Biochemist: The target is a PTS EIIA type-2 domain-containing protein from Gammaproteobacteria.

Target sequence: MQQPLDNLLTPERTACQAPGVSKKRLFETIARIISEDQLSLSYDEIFAQFIAREKLGSTGLGAGIAIPHSRIDNCTQPLGTLITLAEPIDYDAPDGRQVDLVFALLVPSEAHQQHLDTLAHIARKFSDAEFCQRLRQAHNTAALYDLATG

Starting minibinder: MKEKYIVAFEVGGDLSVSMADSEEELIRLVEDFVKKNHPDYPVTYPSKKEGNIIFYKAYNRKKGDKNAQ

The predicted pose of the binder on its target:
């Protein structure tokens, strides 16, 4: 059975128990992680694109989970970033719950059904409460990465 | 165990995914998103289903583009 996350994620784009402060600080953290890993992508542009997408409506999935996602120029492949937060944050999610588990997805600007399929299958994976609980219990980045991709 | 439904859709270049307890709730979420952000698009229909995932399509009638991707 193919794991939908192992082709999207690297240890460098995985953060365990990151400080939970606010949605804005979360997007700053995501932009920093991605831009430090992908030198062709600008921190400012990544941050701006996640903010712009969030203004269309919350990317909270519910059950404490958010899947921030956006398109960006100069991106050549879908890029996932997995973060657990040490403290949950307000996210305006549809079920009113705070978020402590985040999988950000950044995709190339070209509109393809493949990107929509990718986003949908990520959401299906995170709809598994047992999987999410295992991720929340990880004590360090290596364990978190292994659980997400194993 | 309560089964969850997932909707995924693209409209006007914007991607969205939502989870809810029923298909009716998902349809409302799609309609709200489209009404807010893409008011020139008609509320659309499911294009396919894959288990608990429902894919929706939309297109802009005022621009004459009938192809949604």
């Amino acid at each position: 059975m193919q794991q939908p996350l192992d082709n999207l994620l690297t240890p460098e784009r995985t953060a365990c128990q990151a400080p939970g402060v606010s949605k804005k600080r979360l997007f700053e953290t995501i932009a920093r992680i991605i831009s430090e890993d992908q030198l062709s992508l600008s921190y400012d542009e990544i941050f701006a694109q996640f903010i712009a997408r969030e203004k269309l409506g919350s990317t909270g999935l519910g059950a404490g989970i958010a899947i921030p996602h956006s398109r960006i120029d100069n991106c050549t492949q879908p890029l996932g970033t997995l973060i657990t937060l040490a403290e949950p944050i307000d996210y305006d999610a549809p079920d009113g719950r705070q978020v402590d588990l985040v999988f950000a997805l950044l995709v190339p600007s070209e509109a393809h059904q493949q990107h929509l399929d990718t986003l949908a299958h990520i959401a299906r994976k995170f709809s598994d409460a047992e999987f999410c609980q295992r991720l929340r219990q990880a004590h360090n980045t290596a364990a978190l990465y292994d659980l997400a991709t194993g | 165990m309560k089964e969850k439904y997932i909707v995924a859709f693209e409209v006007g270049g914007d991607l969205s995914v939502s989870m809810a307890d029923s298909e009716e709730e998902l349809i409302r979420l799609v309609e709200d998103f489209v009404k807010k952000n893409h008011p020139d698009y008609p509320v659309t229909y499911p294009s396919k289903k894959e288990g608990n995932i429902i894919f929706y399509k939309a297109y802009n009638r005022k621009k004459g583009d009938k192809n949604a991707q």

Structural biologist: All structures and effects on binding here come from prediction, not laboratory measurement.

Biochemist: The first trial is S22T, at a binder loop residue with no steady target contact. How does it compare with our reference, the best design so far, which is now the starting one?

Structural biologist: It matches the reference closely in predicted affinity. Threonine makes no steady contact either, so its extra methyl probably has nothing to act on. We keep serine.

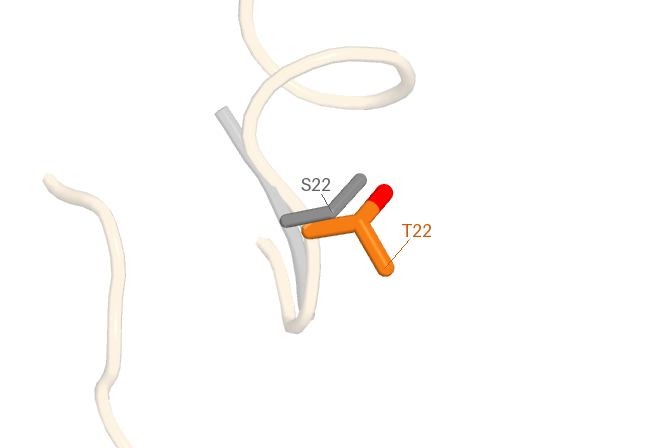
S22T, with no target residue near enough to draw; close-ups show old side chains in gray, new ones in orange and target residues in blue. Each close-up shows one of several predicted models, with close polar atoms joined by dashes; the description keeps to bonds found in a majority of the models.

Biochemist: Y59, on the binder's fourth strand, also has no steady contact. What happens to binding with Y59F?

Structural biologist: Predicted binding stays put. Phenylalanine stays off the target too, and the hydroxyl appears dispensable. The reference stands.

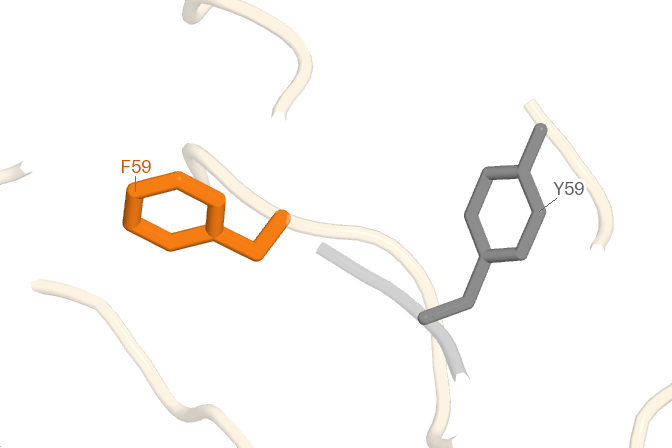
Y59F, with the old binder laid onto the new pose and no target residue near enough to draw.

Biochemist: N37, in the binder's helix, rests against target L56 and hydrogen-bonds to its backbone. Where does N37F rank?

Structural biologist: Below the reference in predicted binding, so it is dropped. The ring still meets L56 but cannot make the hydrogen bond. Either that loss or the added bulk could be responsible.

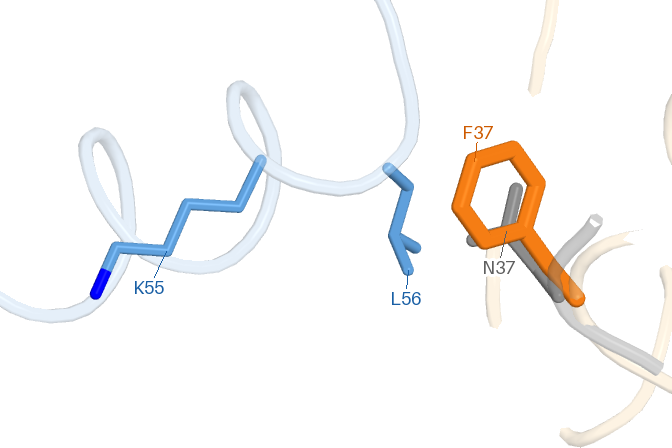
N37F with target K55 and L56.

Biochemist: A8, on the binder's first strand, lies against L116 and A120 of a target helix. Is A8V predicted to bind better?

Structural biologist: No, it is predicted comparable. Valine keeps those partners and also reaches target L119, so there seems to be room for a small branched side chain, though no reward. Alanine stays.

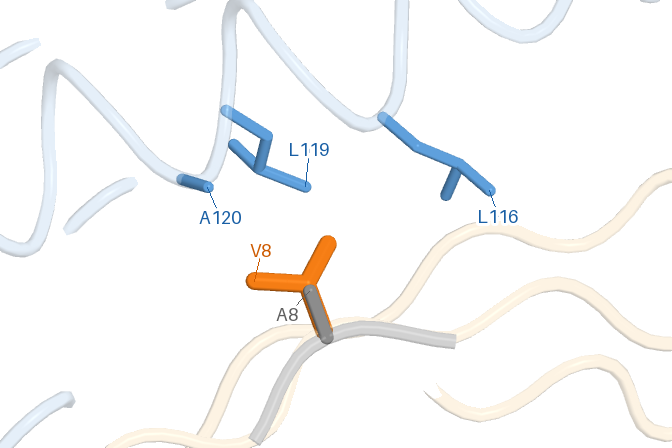
A8V with target L116, L119 and A120.

Biochemist: V17, on the binder's second strand, nestles against target L119 and A123. How does V17F compare?

Structural biologist: It falls far short in predicted affinity and is discarded. The ring keeps L119, leaves A123 and reaches target T59, G60, L61, I67 and H69. Meanwhile, binder M19, N52 and I53 lose contacts with target S127, R124 and A120, respectively. I infer that the ring is too large and pushes the binder off its seat on that helix.

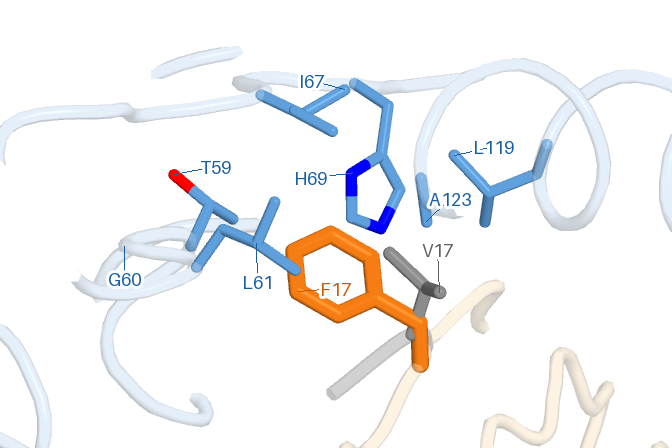
V17F with target T59, G60, L61, I67, H69, L119 and A123.

Biochemist: Back to binder N37 and its hydrogen bond to the backbone of target L56. What does N37S do to binding?

Structural biologist: Computed binding holds steady, and we keep asparagine. Serine touches L56 without the hydrogen bond. Since both replacements lose that bond, phenylalanine's bulk now looks the likelier cause of its setback.

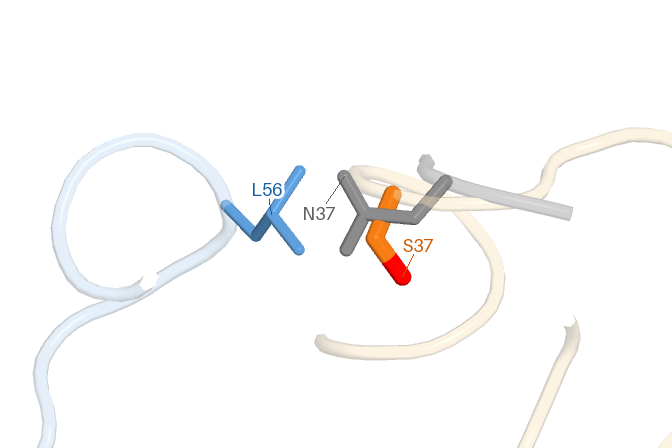
N37S with target L56.

Biochemist: Next is I6W+M19Y+K36W+I53Y. On the binder's strands, I6 touches target A123 and R124, M19 touches L61 and S127, and I53 touches A120 and R124. Helical K36 hydrogen-bonds to the target backbone at L56. Where does this rank?

Structural biologist: Far below the reference in predicted binding, so none is kept. The complex has no reliable arrangement from which to read contacts. So many large rings may overcrowd the interface, but no single change can be blamed.

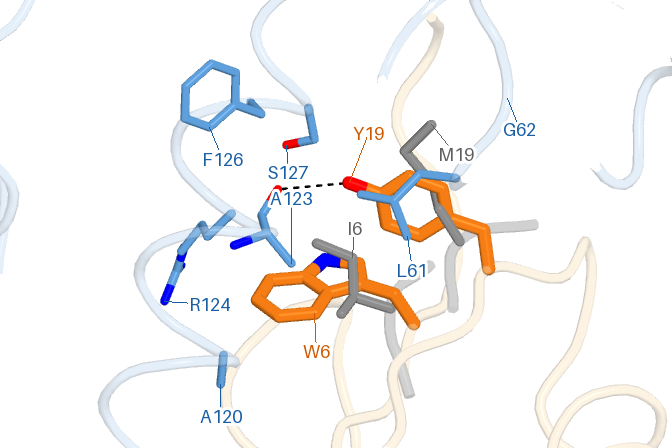
I6W and M19Y with target residues including L61, A120, A123, R124 and S127.

Biochemist: Binder F9, on the first strand, grazes target L116, K36 bonds to the backbone of target L56, and Q69, in the binder's tail, has no steady partner. Is F9W+K36Y+Q69N predicted to bind better?

Structural biologist: No, about the same, and the reference remains. W9 only brushes L116, while Y36 and N69 have no lasting contact. The lysine's hydrogen bond seems expendable in this combination.

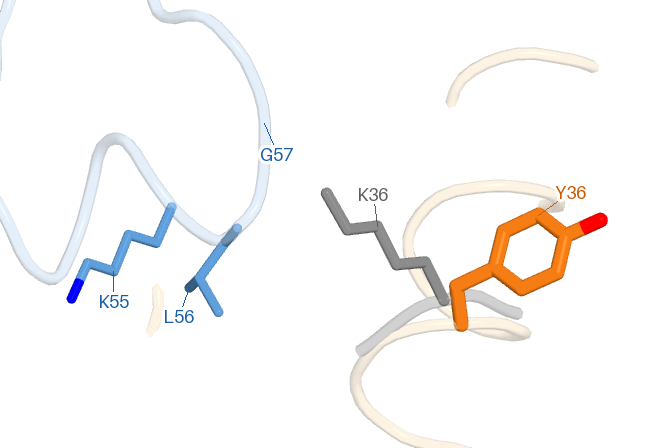
K36Y with target K55, L56 and G57.

Biochemist: Now A8F+G13Q+L15N. Binder A8 sits against target L116 and A120. G13, in a loop, makes a backbone hydrogen bond to target R71. L15, on the second strand, leans on R71 and makes backbone hydrogen bonds to target R53 and H69. How does this compare?

Structural biologist: It falls well short in predicted affinity, with a placement too uncertain to assign contacts. Phenylalanine may overfill a site that accepts valine, losing glycine may strain the loop, or asparagine may fail to replace leucine's packing. The trial cannot separate these, and all are dropped.

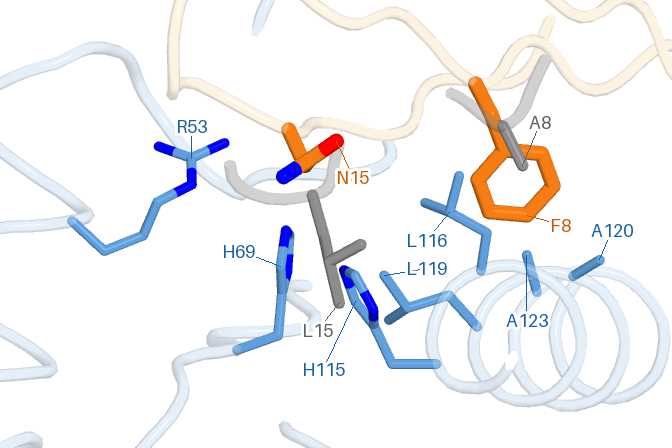
L15N and A8F with target residues including R53, H69, L116, L119 and A120.

Biochemist: Binder F9 only skims target L116. What happens with F9N?

Structural biologist: Predicted binding is essentially unchanged. Asparagine skims L116 too. Since both a larger ring and a small polar group are tolerated, this side chain probably contributes little. F9 stays.

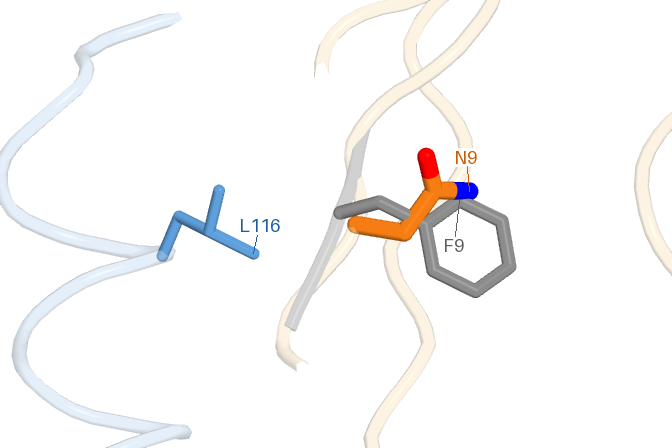
F9N with target L116.

Biochemist: Binder I6 contacts target A123 and R124, and M19 contacts L61 and S127. F55, on the binder's fourth strand, covers target L116, D117 and A120. How should I6T+M19F+F55N be ranked?

Structural biologist: Far below the reference, by prediction, so it is set aside. T6 touches A120 and A123 but not R124, F19 adds A123, and N55 trades its packing for a hydrogen bond to D117. Binder E50 and N52 also lose their hydrogen bonds to R124. The fit along this target helix may be disturbed, though the responsible change is unclear.

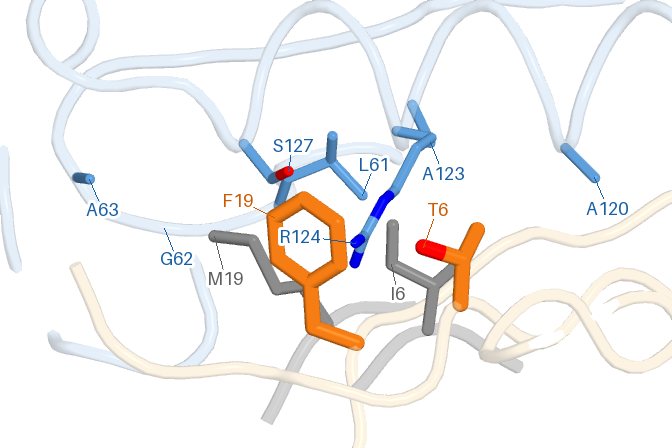
M19F and I6T with target residues including L61, A120, A123, R124 and S127.

Biochemist: S18, on the binder's second strand, makes only glancing contact with target L61. Is S18N predicted to bind better?

Structural biologist: No, it is predicted comparable. Asparagine is just as marginal against L61, and another small polar group probably offers a leucine nothing new. The reference stands.

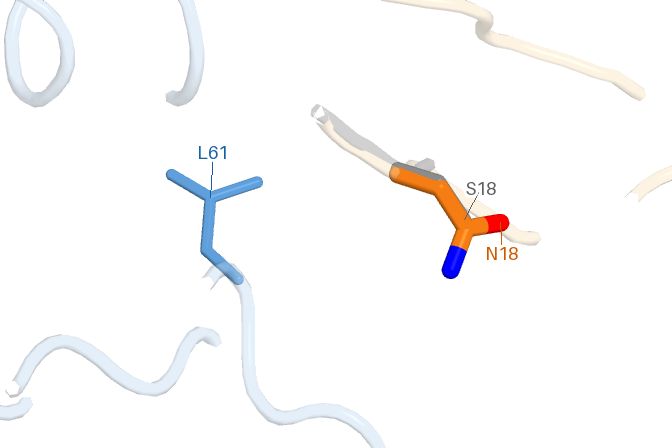
S18N with target L61.

Biochemist: Next comes K36L+K48R+N52R+F55N. Binder K36 bonds to the backbone of target L56. K48, on the third strand, forms a salt bridge with target D117, and loop residue N52 hydrogen-bonds to target R124. F55 covers target L116, D117 and A120. How does this compare?

Structural biologist: It closely matches the reference in predicted affinity and is not adopted. L36 grazes L56, while R48, R52 and N55 have no steady partners, so the original contacts look dispensable here. Because F55N is tolerated in this company, the failure of I6T+M19F+F55N more likely involves position 6, position 19 or the combination.

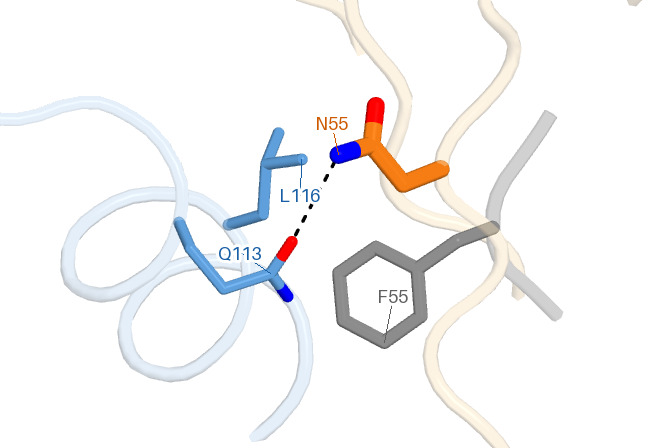
F55N with target Q113 and L116, the old binder laid onto the new pose.

Biochemist: On the binder's second strand, S16 hydrogen-bonds to target R53 and S18 grazes target L61, while loop residue S22 has no steady contact. What does S16A+S18Y+S22T do to binding?

Structural biologist: Predicted binding increases, and this becomes the reference. A16 gives up the hydrogen bond and lightly touches target R53, H69 and L119. Y18 brushes L61 and P94, and T22 remains unengaged. S22T alone is neutral, which points toward the strand changes. Alanine may suit its partly nonpolar surroundings, or tyrosine may cover the target's loops better, but such faint contacts cannot settle it.

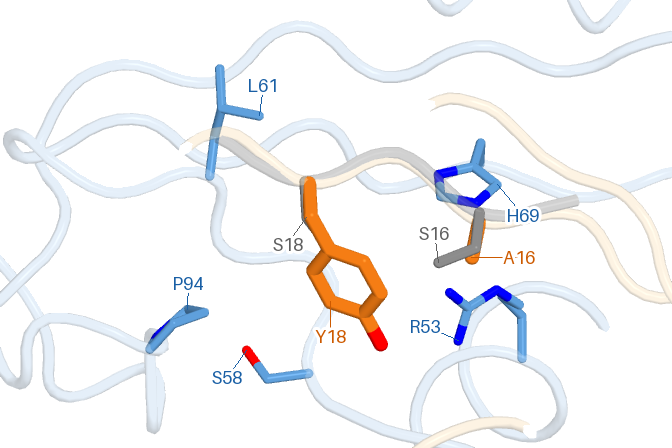
S16A and S18Y with target R53, S58, L61, H69 and P94.

Biochemist: In this reference, binder F55 lies on target D117 and A120. Binder D40, in a loop, and P42 and P46, on the third strand, have no steady contacts. Where does D40E+P42E+P46D+F55Y rank?

Structural biologist: Above the reference in predicted binding, so all four changes carry forward. Y55 lies against A120 and R124 and hydrogen-bonds to R124, plausibly because tyrosine offers both a flat ring and a hydroxyl. Binder V17 also gains target I67. The acidic residues stay off the target, but replacing prolines could help the strand, so tyrosine cannot take sole credit.

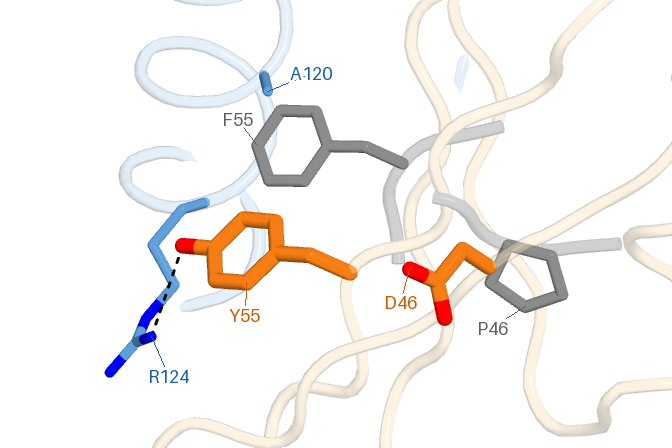
F55Y and P46D with target A120 and R124, the old binder laid onto the new pose.

Biochemist: N60, on the binder's fourth strand, has no steady target contact. Is N60F predicted to bind better than the new reference?

Structural biologist: Yes, it is predicted better, and it is kept. Phenylalanine has no steady target contact either, while binder E10 and L15 lose their packing on target L116 and L119, respectively. The contacts do not explain the gain; an effect on the binder's own fold is only a guess.

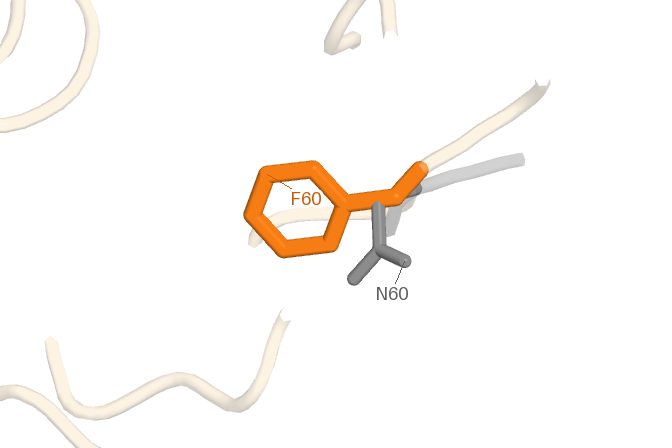
N60F, with no target residue near enough to draw.

Biochemist: Which design is best overall?

Structural biologist: The one carrying S16A+S18Y+S22T+D40E+P42E+P46D+F55Y+N60F. It is predicted to bind far better than the start, with a confidently modelled interface.

Final sequence: MKEKYIVAFEVGGDLAVYMADTEEELIRLVEDFVKKNHPEYEVTYDSKKEGNIIYYKAYFRKKGDKNAQ

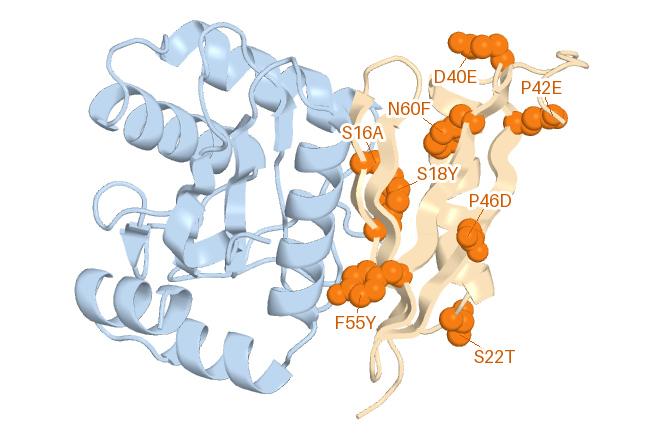
The whole final complex, with the target in pale blue, the binder in pale orange and side chains that differ from the start as orange spheres.

Biochemist: What does this target want from a binder?

Structural biologist: The predictions favor modest nonpolar side chains against the target helix running from L116 to S127: isoleucine at binder positions 6 and 53, alanine or valine at 8, valine at 17 and methionine at 19, which also meets target L61. The best design adds tyrosine at 55 against target R124, with alanine at 16 and tyrosine at 18, though each arrives alongside other changes.

On the polar side, that design keeps backbone hydrogen bonds from binder G13 and L15 to target R71, R53 and H69, while binder E10 pairs with R71 and hydrogen-bonds to H112. Binder D14, F33 and N37 gather around target L56, and a small polar residue suits position 37. Binder positions 9, 22, 36 and 59 appear forgiving.

The predictions argue against phenylalanine at binder position 17 or 37, and against loading several close-fitting positions with large rings at once.